# Side-chain swaps in a minibinder against bacterial acylphosphatase

The target is a bacterial acylphosphatase: MALAITGRVQGVGYRWWFEGQARRYGLDGWVRNRRDGSVEALISGPRAAVQTVIRRAQDGPPAARVEAVRSSPAEAPEAPGFRRKPTV

The starting binder is: ESILTRQRKETLEKIKALAKEGKIEELIVAAEEFIELVKASGNLRVFKHLAGMHAYFVASYKEGELTDEDVQDLIDTMKNYVN

Here is the predicted structure of the unmutated complex.
């Protein structure tokens, strides 16, 4: 699943928080900032775990104000594990 | 302003200077000091968030995967909790 996360989600530790959620639920993929101010993520794993992390993505860390989380089908990540990627 | 707030401001300035000098191991220690000051102020929700972030920061450093963006993101995040 690919996620597009909008709101006050950069400069508040959102990527690191999201990494923690994905690792807690054993998901593969990545997270990155985008230059338009959004956070983009790819998550892959058991359906229930993916849906849990999508739901939690609306909460975010302290100081975050998530306005929307959009999800869409996407190809699986190239490698196992979860990582942070450079801003695009 | 409170003593804890002043100490957080001072520690954040130290962290910024260490980042400019590329002294990442010292920066990691200074970040622990900032996080302990957040805990001491009673902000446990923020403390837990920053402690988790710090753990991933340290792991990334040890693995040779820490980037300049990661360092700046830590600084930007801590700015939200200095006051």
């Amino acid at each position: 699943m690919a996620l597009a996360i909008t709101g006050r989600v950069q400069g508040v530790g959102y990527r690191w928080w999201f990494e923690g959620q994905a690792r807690r639920y054993g998901l593969d993929g990545w997270v990155r900032n985008r230059r338009d101010g959004s956070v983009e993520a790819l998550i892959s794993g058991p359906r229930a775990a993916v849906q849990t992390v999508i739901r939690r993505a609306q909460d975010g860390p302290p100081a975050a104000r998530v306005e929307a989380v959009r999800s869409s089908p996407a190809e699986a990540p190239e490698a196992p594990g979860f990582r942070r990627k450079p801003t695009v | 302003e409170s003593i804890l707030t002043r100490q957080r401001k001072e520690t954040l300035e130290k962290i910024k200077a260490l980042a400019k000098e590329g002294k990442i191991e010292e920066l990691i220690v200074a970040a622990e000091e900032f996080i302990e000051l957040v805990k001491a102020s009673g902000n446990l929700r923020v403390f837990k968030h920053l402690a988790g972030m710090h753990a991933y920061f340290v792991a990334s450093y040890k693995e040779g995967e820490l980037t300049d963006e990661d360092v700046q993101d830590l600084i930007d995040t801590m700015k939200n909790y200095v006051n």

All structures here are modelled, and each effect on binding is a computed judgement of the interface, not a measurement.

## Glu36 to Met

Binder Glu36, in helix 2, has no stable contact with the target. Swapping it for Met is predicted to be neutral, probably because Met also stays clear of the interface. The starting binder remains the template, the best design so far, on which each new swap is made.

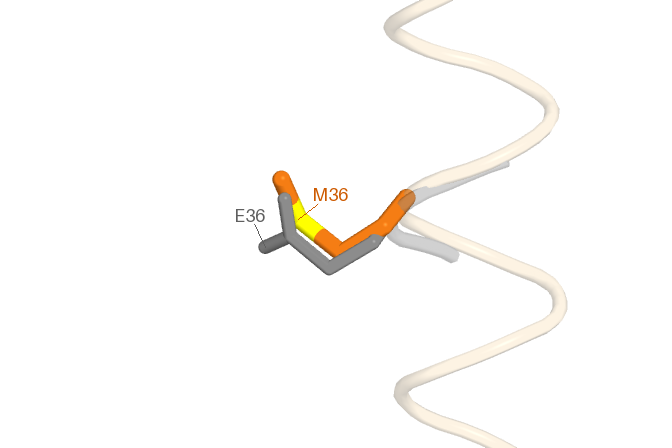
Glu36 to Met, with the old side chain gray and the new orange; target residues, blue elsewhere, are too distant to appear. Only one of the repeated predictions is pictured each time, with dashes for its possible hydrogen bonds; the description keeps to bonds found in a majority of the models.

## Val46 to Ala and Phe57 to Tyr

In binder helix 3, Val46 rests against target Pro62 and Phe57 against target Trp16. With Ala and Tyr in their places, the predicted effect is negative. Ala46 loses steady contact and Tyr57 only grazes target Trp16 and Arg84. Among other shifts, binder Ser60 loses its hydrogen bond to target Arg84. Looser packing may be responsible, but this design cannot separate the swaps.

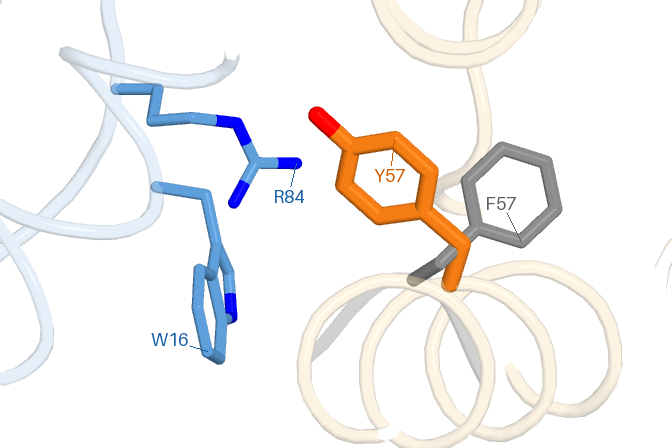
Phe57 to Tyr beside target Trp16 and Arg84.

## Glu33 to Val

Val replaces binder Glu33, a helix 2 residue without lasting target contact. The swap is predicted to be neutral and is not kept. Val finds no partner either, which likely explains the result.

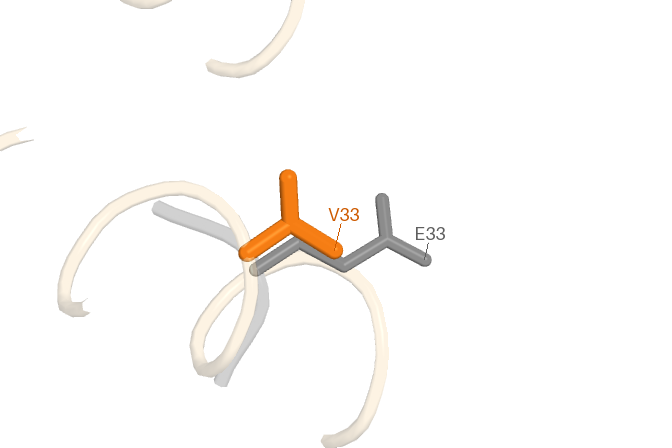
Glu33 to Val, with no target residue near enough to draw.

## Arg45 to Ala and Asp70 to Leu

Ala replaces binder Arg45, which touches target Pro62 from helix 3. Leu replaces Asp70 of helix 4, which forms salt bridges with target Arg15 and Arg84 and lies against Trp16. The pair is predicted to be strongly deleterious, and the binder can no longer be placed reliably. Removing a negative charge between arginines is a plausible cause, although losing Arg45 may contribute.

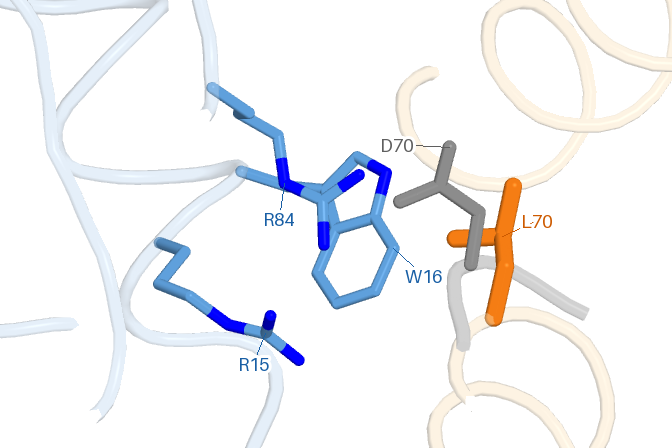
Asp70 to Leu among target Arg15, Trp16 and Arg84.

## Val46 to Ala

Binder Val46, which contacts target Pro62, now changes to Ala alone. The predicted effect is positive, and this design becomes the template. Ala only brushes the proline, while binder His49 moves its hydrogen bond from the backbone of target Val12 to that of Gly13 and gains contact with target Trp17. The smaller side chain may let the helix settle differently. The result also points to Tyr57 as the liability in the earlier pair.

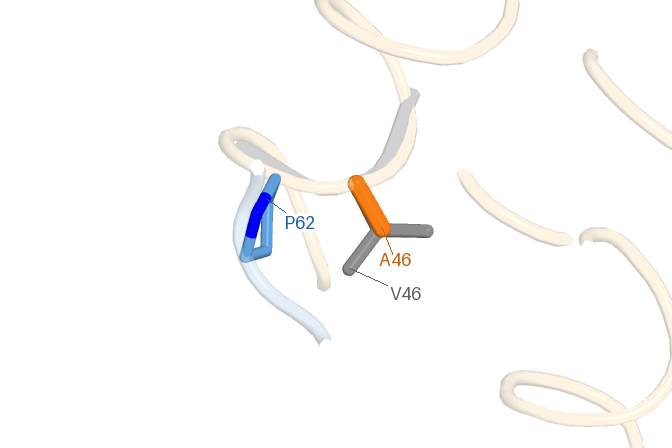
Val46 to Ala next to target Pro62.

## Glu69 to Ser and Thr77 to Ile

In binder helix 4, Glu69 hydrogen-bonds to target Thr87, while Thr77 lies against target Val12 and Gly13 and hydrogen-bonds to the glycine's backbone. Swapping them for Ser and Ile has a strongly negative predicted effect, leaving no dependable binding arrangement. Ser may be too short to reach its partner, and Ile lacks the hydroxyl of Thr; either could be responsible.

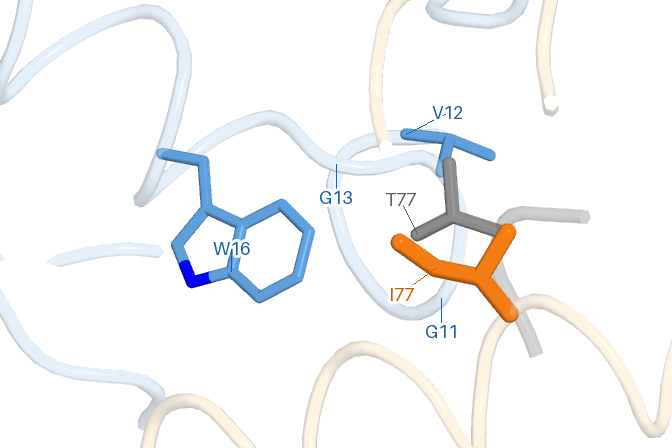
Thr77 to Ile with target Gly11, Val12, Gly13 and Trp16.

## Asp73 to Trp

Binder Asp73, in helix 4, forms a salt bridge with target Arg15 and a hydrogen bond with target Trp16. Trp here is predicted to be highly deleterious. The binder's placement becomes uncertain, plausibly because a bulky, uncharged ring cannot substitute for a compact carboxylate.

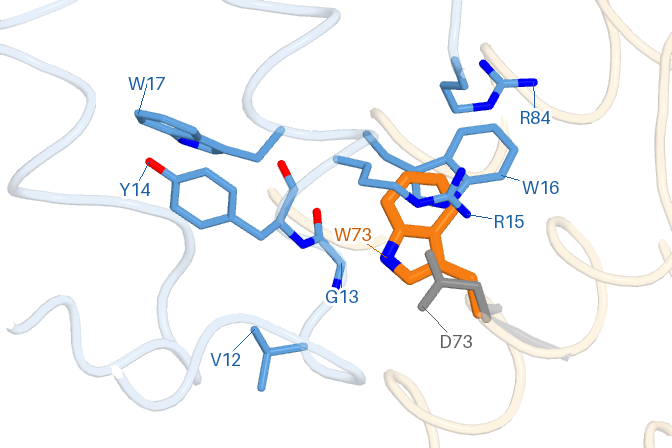
Asp73 to Trp, laid onto the template's pose, near target residues including Arg15, Trp16 and Arg84.

## His49 to Phe

Phe replaces binder His49 in helix 3, which touches target Gly13, Trp17, Pro61 and Pro62 and hydrogen-bonds to the Gly13 backbone. The swap is predicted to be beneficial and joins the template. Phe keeps the same neighbours without the hydrogen bond, and binder Tyr81 gains contact with target Pro62. This largely nonpolar patch seems to suit a hydrophobic ring better than a polar one.

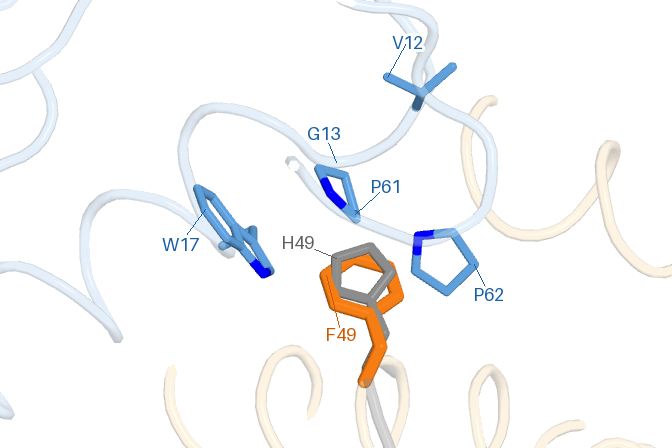
His49 to Phe amid target Val12, Gly13, Trp17, Pro61 and Pro62.

## Phe49 to Asn

Binder Phe49, nestled among target Gly13, Trp17, Pro61 and Pro62, becomes Asn. The predicted effect is strongly negative. Asn reaches only Pro62, and binder Tyr81 loses its contact with that proline. A short amide probably cannot fill the space the ring leaves.

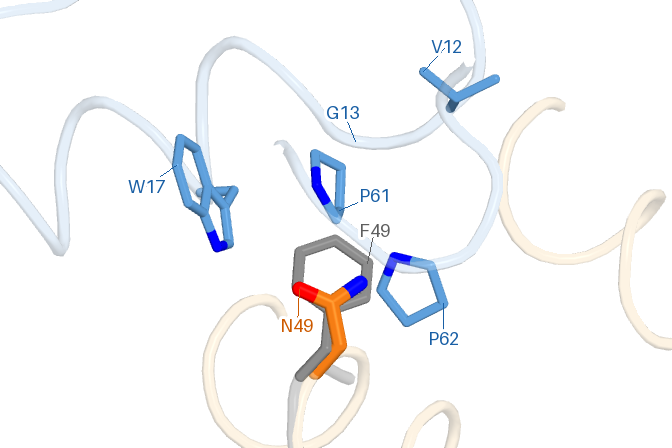
Phe49 to Asn with target Gly13, Trp17, Pro61 and Pro62.

## Arg45 to Leu and Phe49 to His

This design puts Leu at binder Arg45, which touches target Pro62, and restores His at Phe49, in the adjoining nonpolar patch. It is predicted to be strongly deleterious. His recovers its earlier contacts, but Leu hardly reaches Pro62 and binder Tyr81 loses touch with it. The penalty appears larger than the earlier gain from Phe, suggesting that Arg45 also matters.

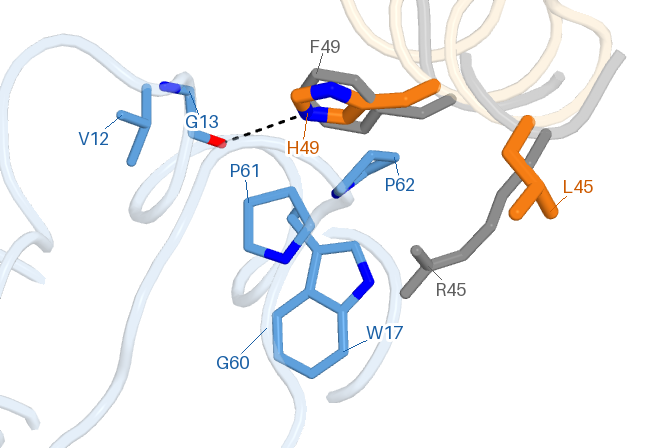
Arg45 to Leu and Phe49 to His near target Gly13, Trp17, Pro61 and Pro62.

## Phe49 to Gln

Gln takes the place of binder Phe49 against target Gly13, Trp17, Pro61 and Pro62. A large negative effect is predicted. Gln keeps the prolines and hydrogen-bonds to the target Val12 backbone, but loses Gly13 and Trp17, while binder Arg45 leaves Pro62. A hydrogen bond apparently cannot make up for the ring's packing.

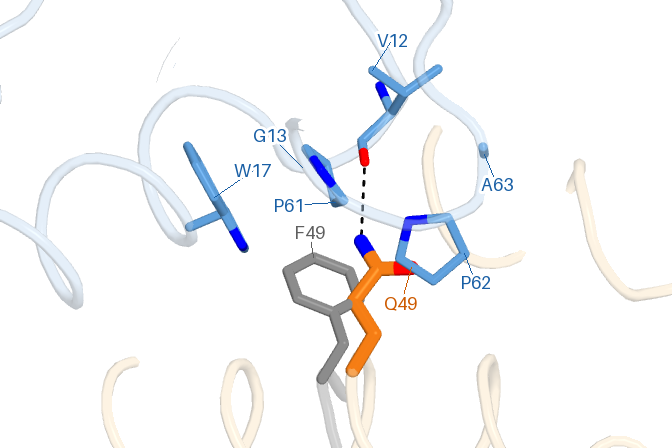
Phe49 to Gln beside target Val12, Gly13, Trp17, Pro61 and Pro62.

## Leu66 to Met and Asp76 to Glu

Binder Leu66, in a loop, skims target Trp16, and Asp76 of helix 4 contacts target Gly11. Changing them to Met and Glu is predicted to be deleterious. Met has no lasting target contact and Glu only grazes Gly11, although binder Glu69 gains a salt bridge with target Arg15. The lost packing may outweigh that gain, but neither swap can be singled out.

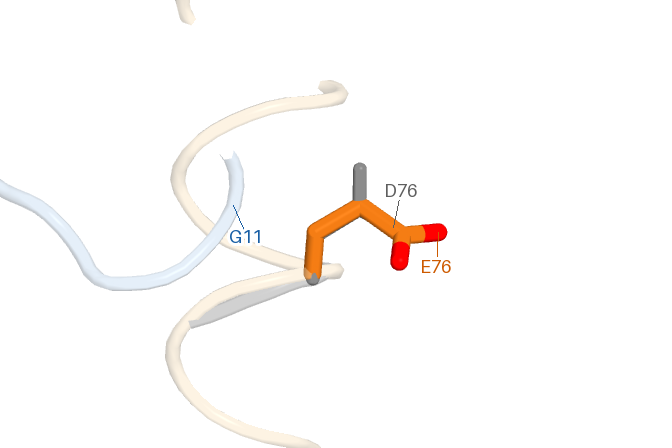
Asp76 to Glu next to target Gly11.

## Leu66 to Tyr

Binder Leu66, at the fringe of target Trp16, becomes Tyr. The predicted effect is negative. Tyr makes no stable target contact, though so small a change in contacts does not clearly explain the result.

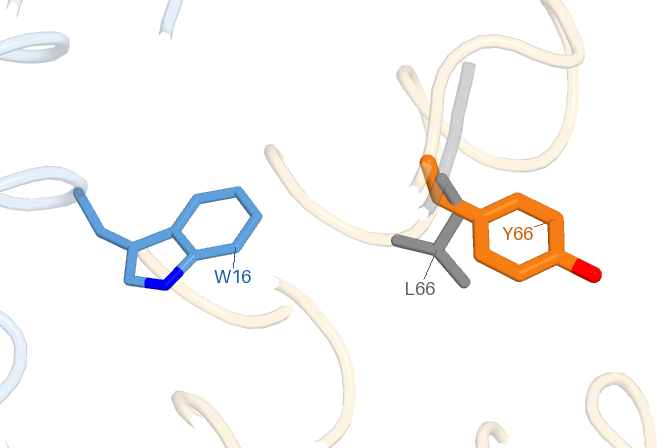
Leu66 to Tyr near target Trp16.

## Asp73 to Tyr and Tyr81 to Leu

Tyr replaces binder Asp73, the partner of target Arg15 and Trp16. Further along helix 4, Leu replaces Tyr81, which touches target Pro62 and hydrogen-bonds to the Ala63 backbone. Together they are predicted to be highly deleterious, and no trustworthy complex emerges. This fits a need for a small acid at position 73, though Leu81 may share the blame.

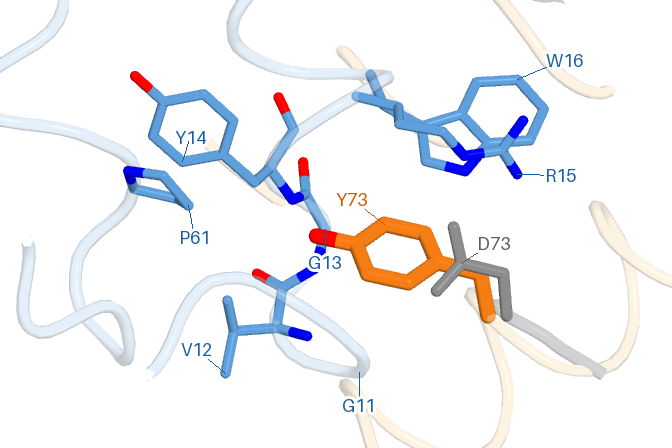
Asp73 to Tyr, laid onto the template's pose, near target residues including Gly13, Arg15 and Trp16.

## Tyr81 to Ile

Binder Tyr81, which meets target Pro62 and the Ala63 backbone, changes to Ile. The predicted effect is strongly negative. Ile touches both residues but cannot form the hydrogen bond. Binder Asn80 also loses target Ala63, and the distant binder Tyr56 loses target Glu19 and Arg23, so Tyr81 may help orient the whole binder.

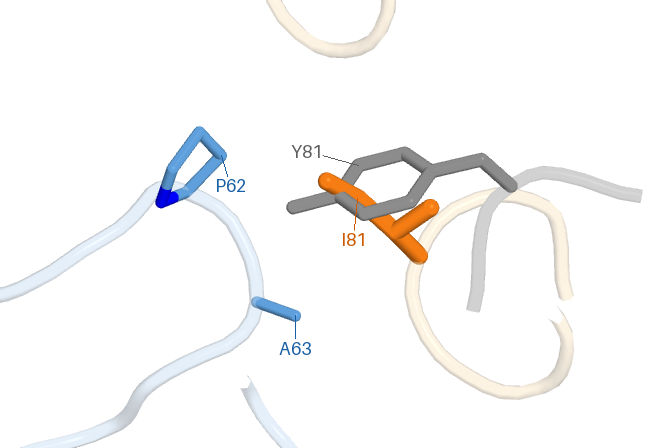
Tyr81 to Ile with target Pro62 and Ala63.

## Glu32 to Ala and Tyr56 to Leu

Binder Glu32, in helix 2, has no regular target partner, whereas Tyr56, in helix 3, spans target Trp16, Glu19, Gly20 and Arg23. Swapping them for Ala and Leu is predicted to be beneficial, and both enter the template. Ala32 stays off the interface, Leu56 touches only Trp16 and Glu19, and binder Asp76 loses target Gly11. Leu may fit the target helix more comfortably, but a contribution from Ala32 cannot be excluded.

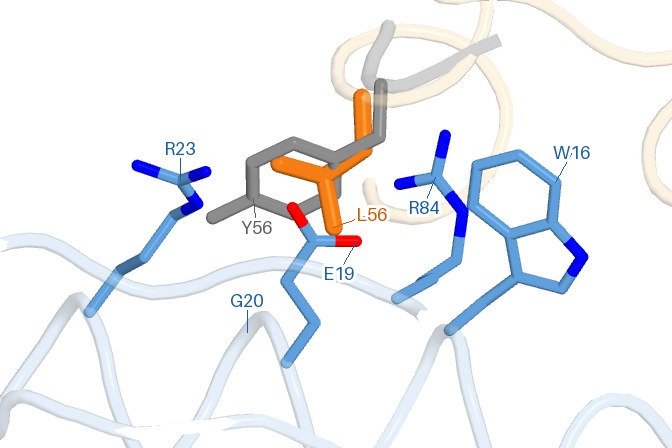
Tyr56 to Leu among target Trp16, Glu19, Gly20, Arg23 and Arg84.

## Leu56 to Phe

Phe replaces binder Leu56, which lies against target Trp16 and Glu19. The predicted effect is negative, so Leu stays. Phe additionally reaches target Gly20 and Arg23, as Tyr does. Broader contact thus brings no predicted advantage here, and a ring may simply fit less well than a smaller aliphatic side chain.

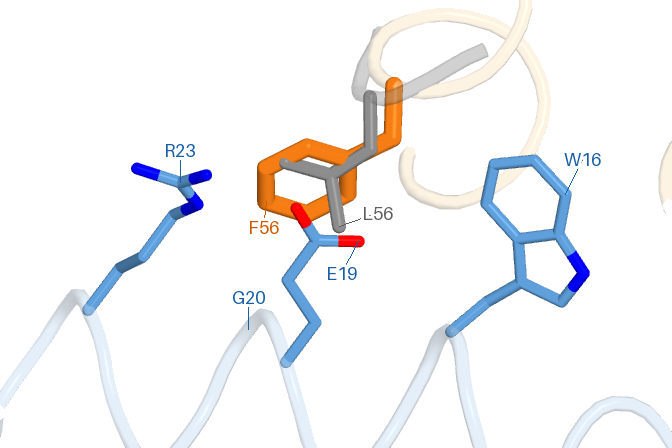
Leu56 to Phe beside target Trp16, Glu19, Gly20 and Arg23.

## The resulting design and what the target favors

The best design carries Glu32 to Ala, Val46 to Ala, His49 to Phe and Tyr56 to Leu, whose combined predicted effect relative to the start is strongly positive.

Its sequence is: ESILTRQRKETLEKIKALAKEGKIEELIVAAAEFIELVKASGNLRAFKFLAGMHALFVASYKEGELTDEDVQDLIDTMKNYVN

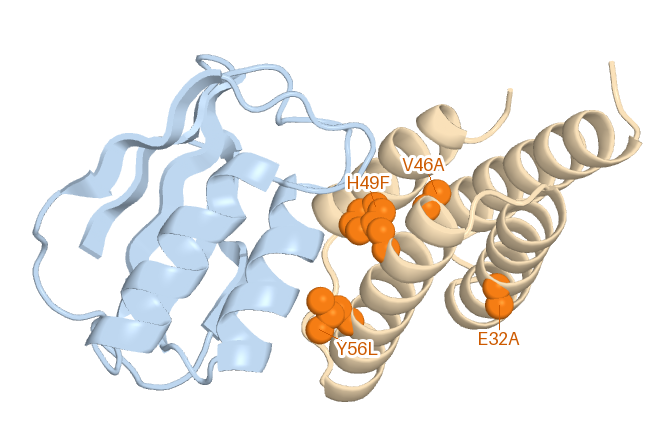
The final complex, with the target pale blue, the binder pale orange and side chains that differ from the start as orange spheres.

The predictions favor an interface carried by binder helices 3 and 4. On helix 3 they favor hydrophobic side chains of the appropriate size: Phe49 against target Gly13, Trp17, Pro61 and Pro62, a small Ala46 nearby, and Leu56 and Phe57 around target Trp16, alongside the untested Met53. Binder Arg45 appears worth keeping, although it changes only in pairs.

On helix 4 they favor polar complementarity. The clearest case is Asp73, facing target Arg15 and Trp16. Paired swaps also suggest keeping Asp70 between target Arg15 and Arg84, along with the hydrogen-bonding binder residues Glu69 and Thr77. At binder position 81, Tyr, with its ring and hydroxyl, is preferred to Ile.

The predictions argue against polar side chains at binder position 49, large aromatics at 73, Phe at 56, Tyr at 66 and probably Tyr at 57. The single swaps on helix 2, away from the target, offer no predicted gain.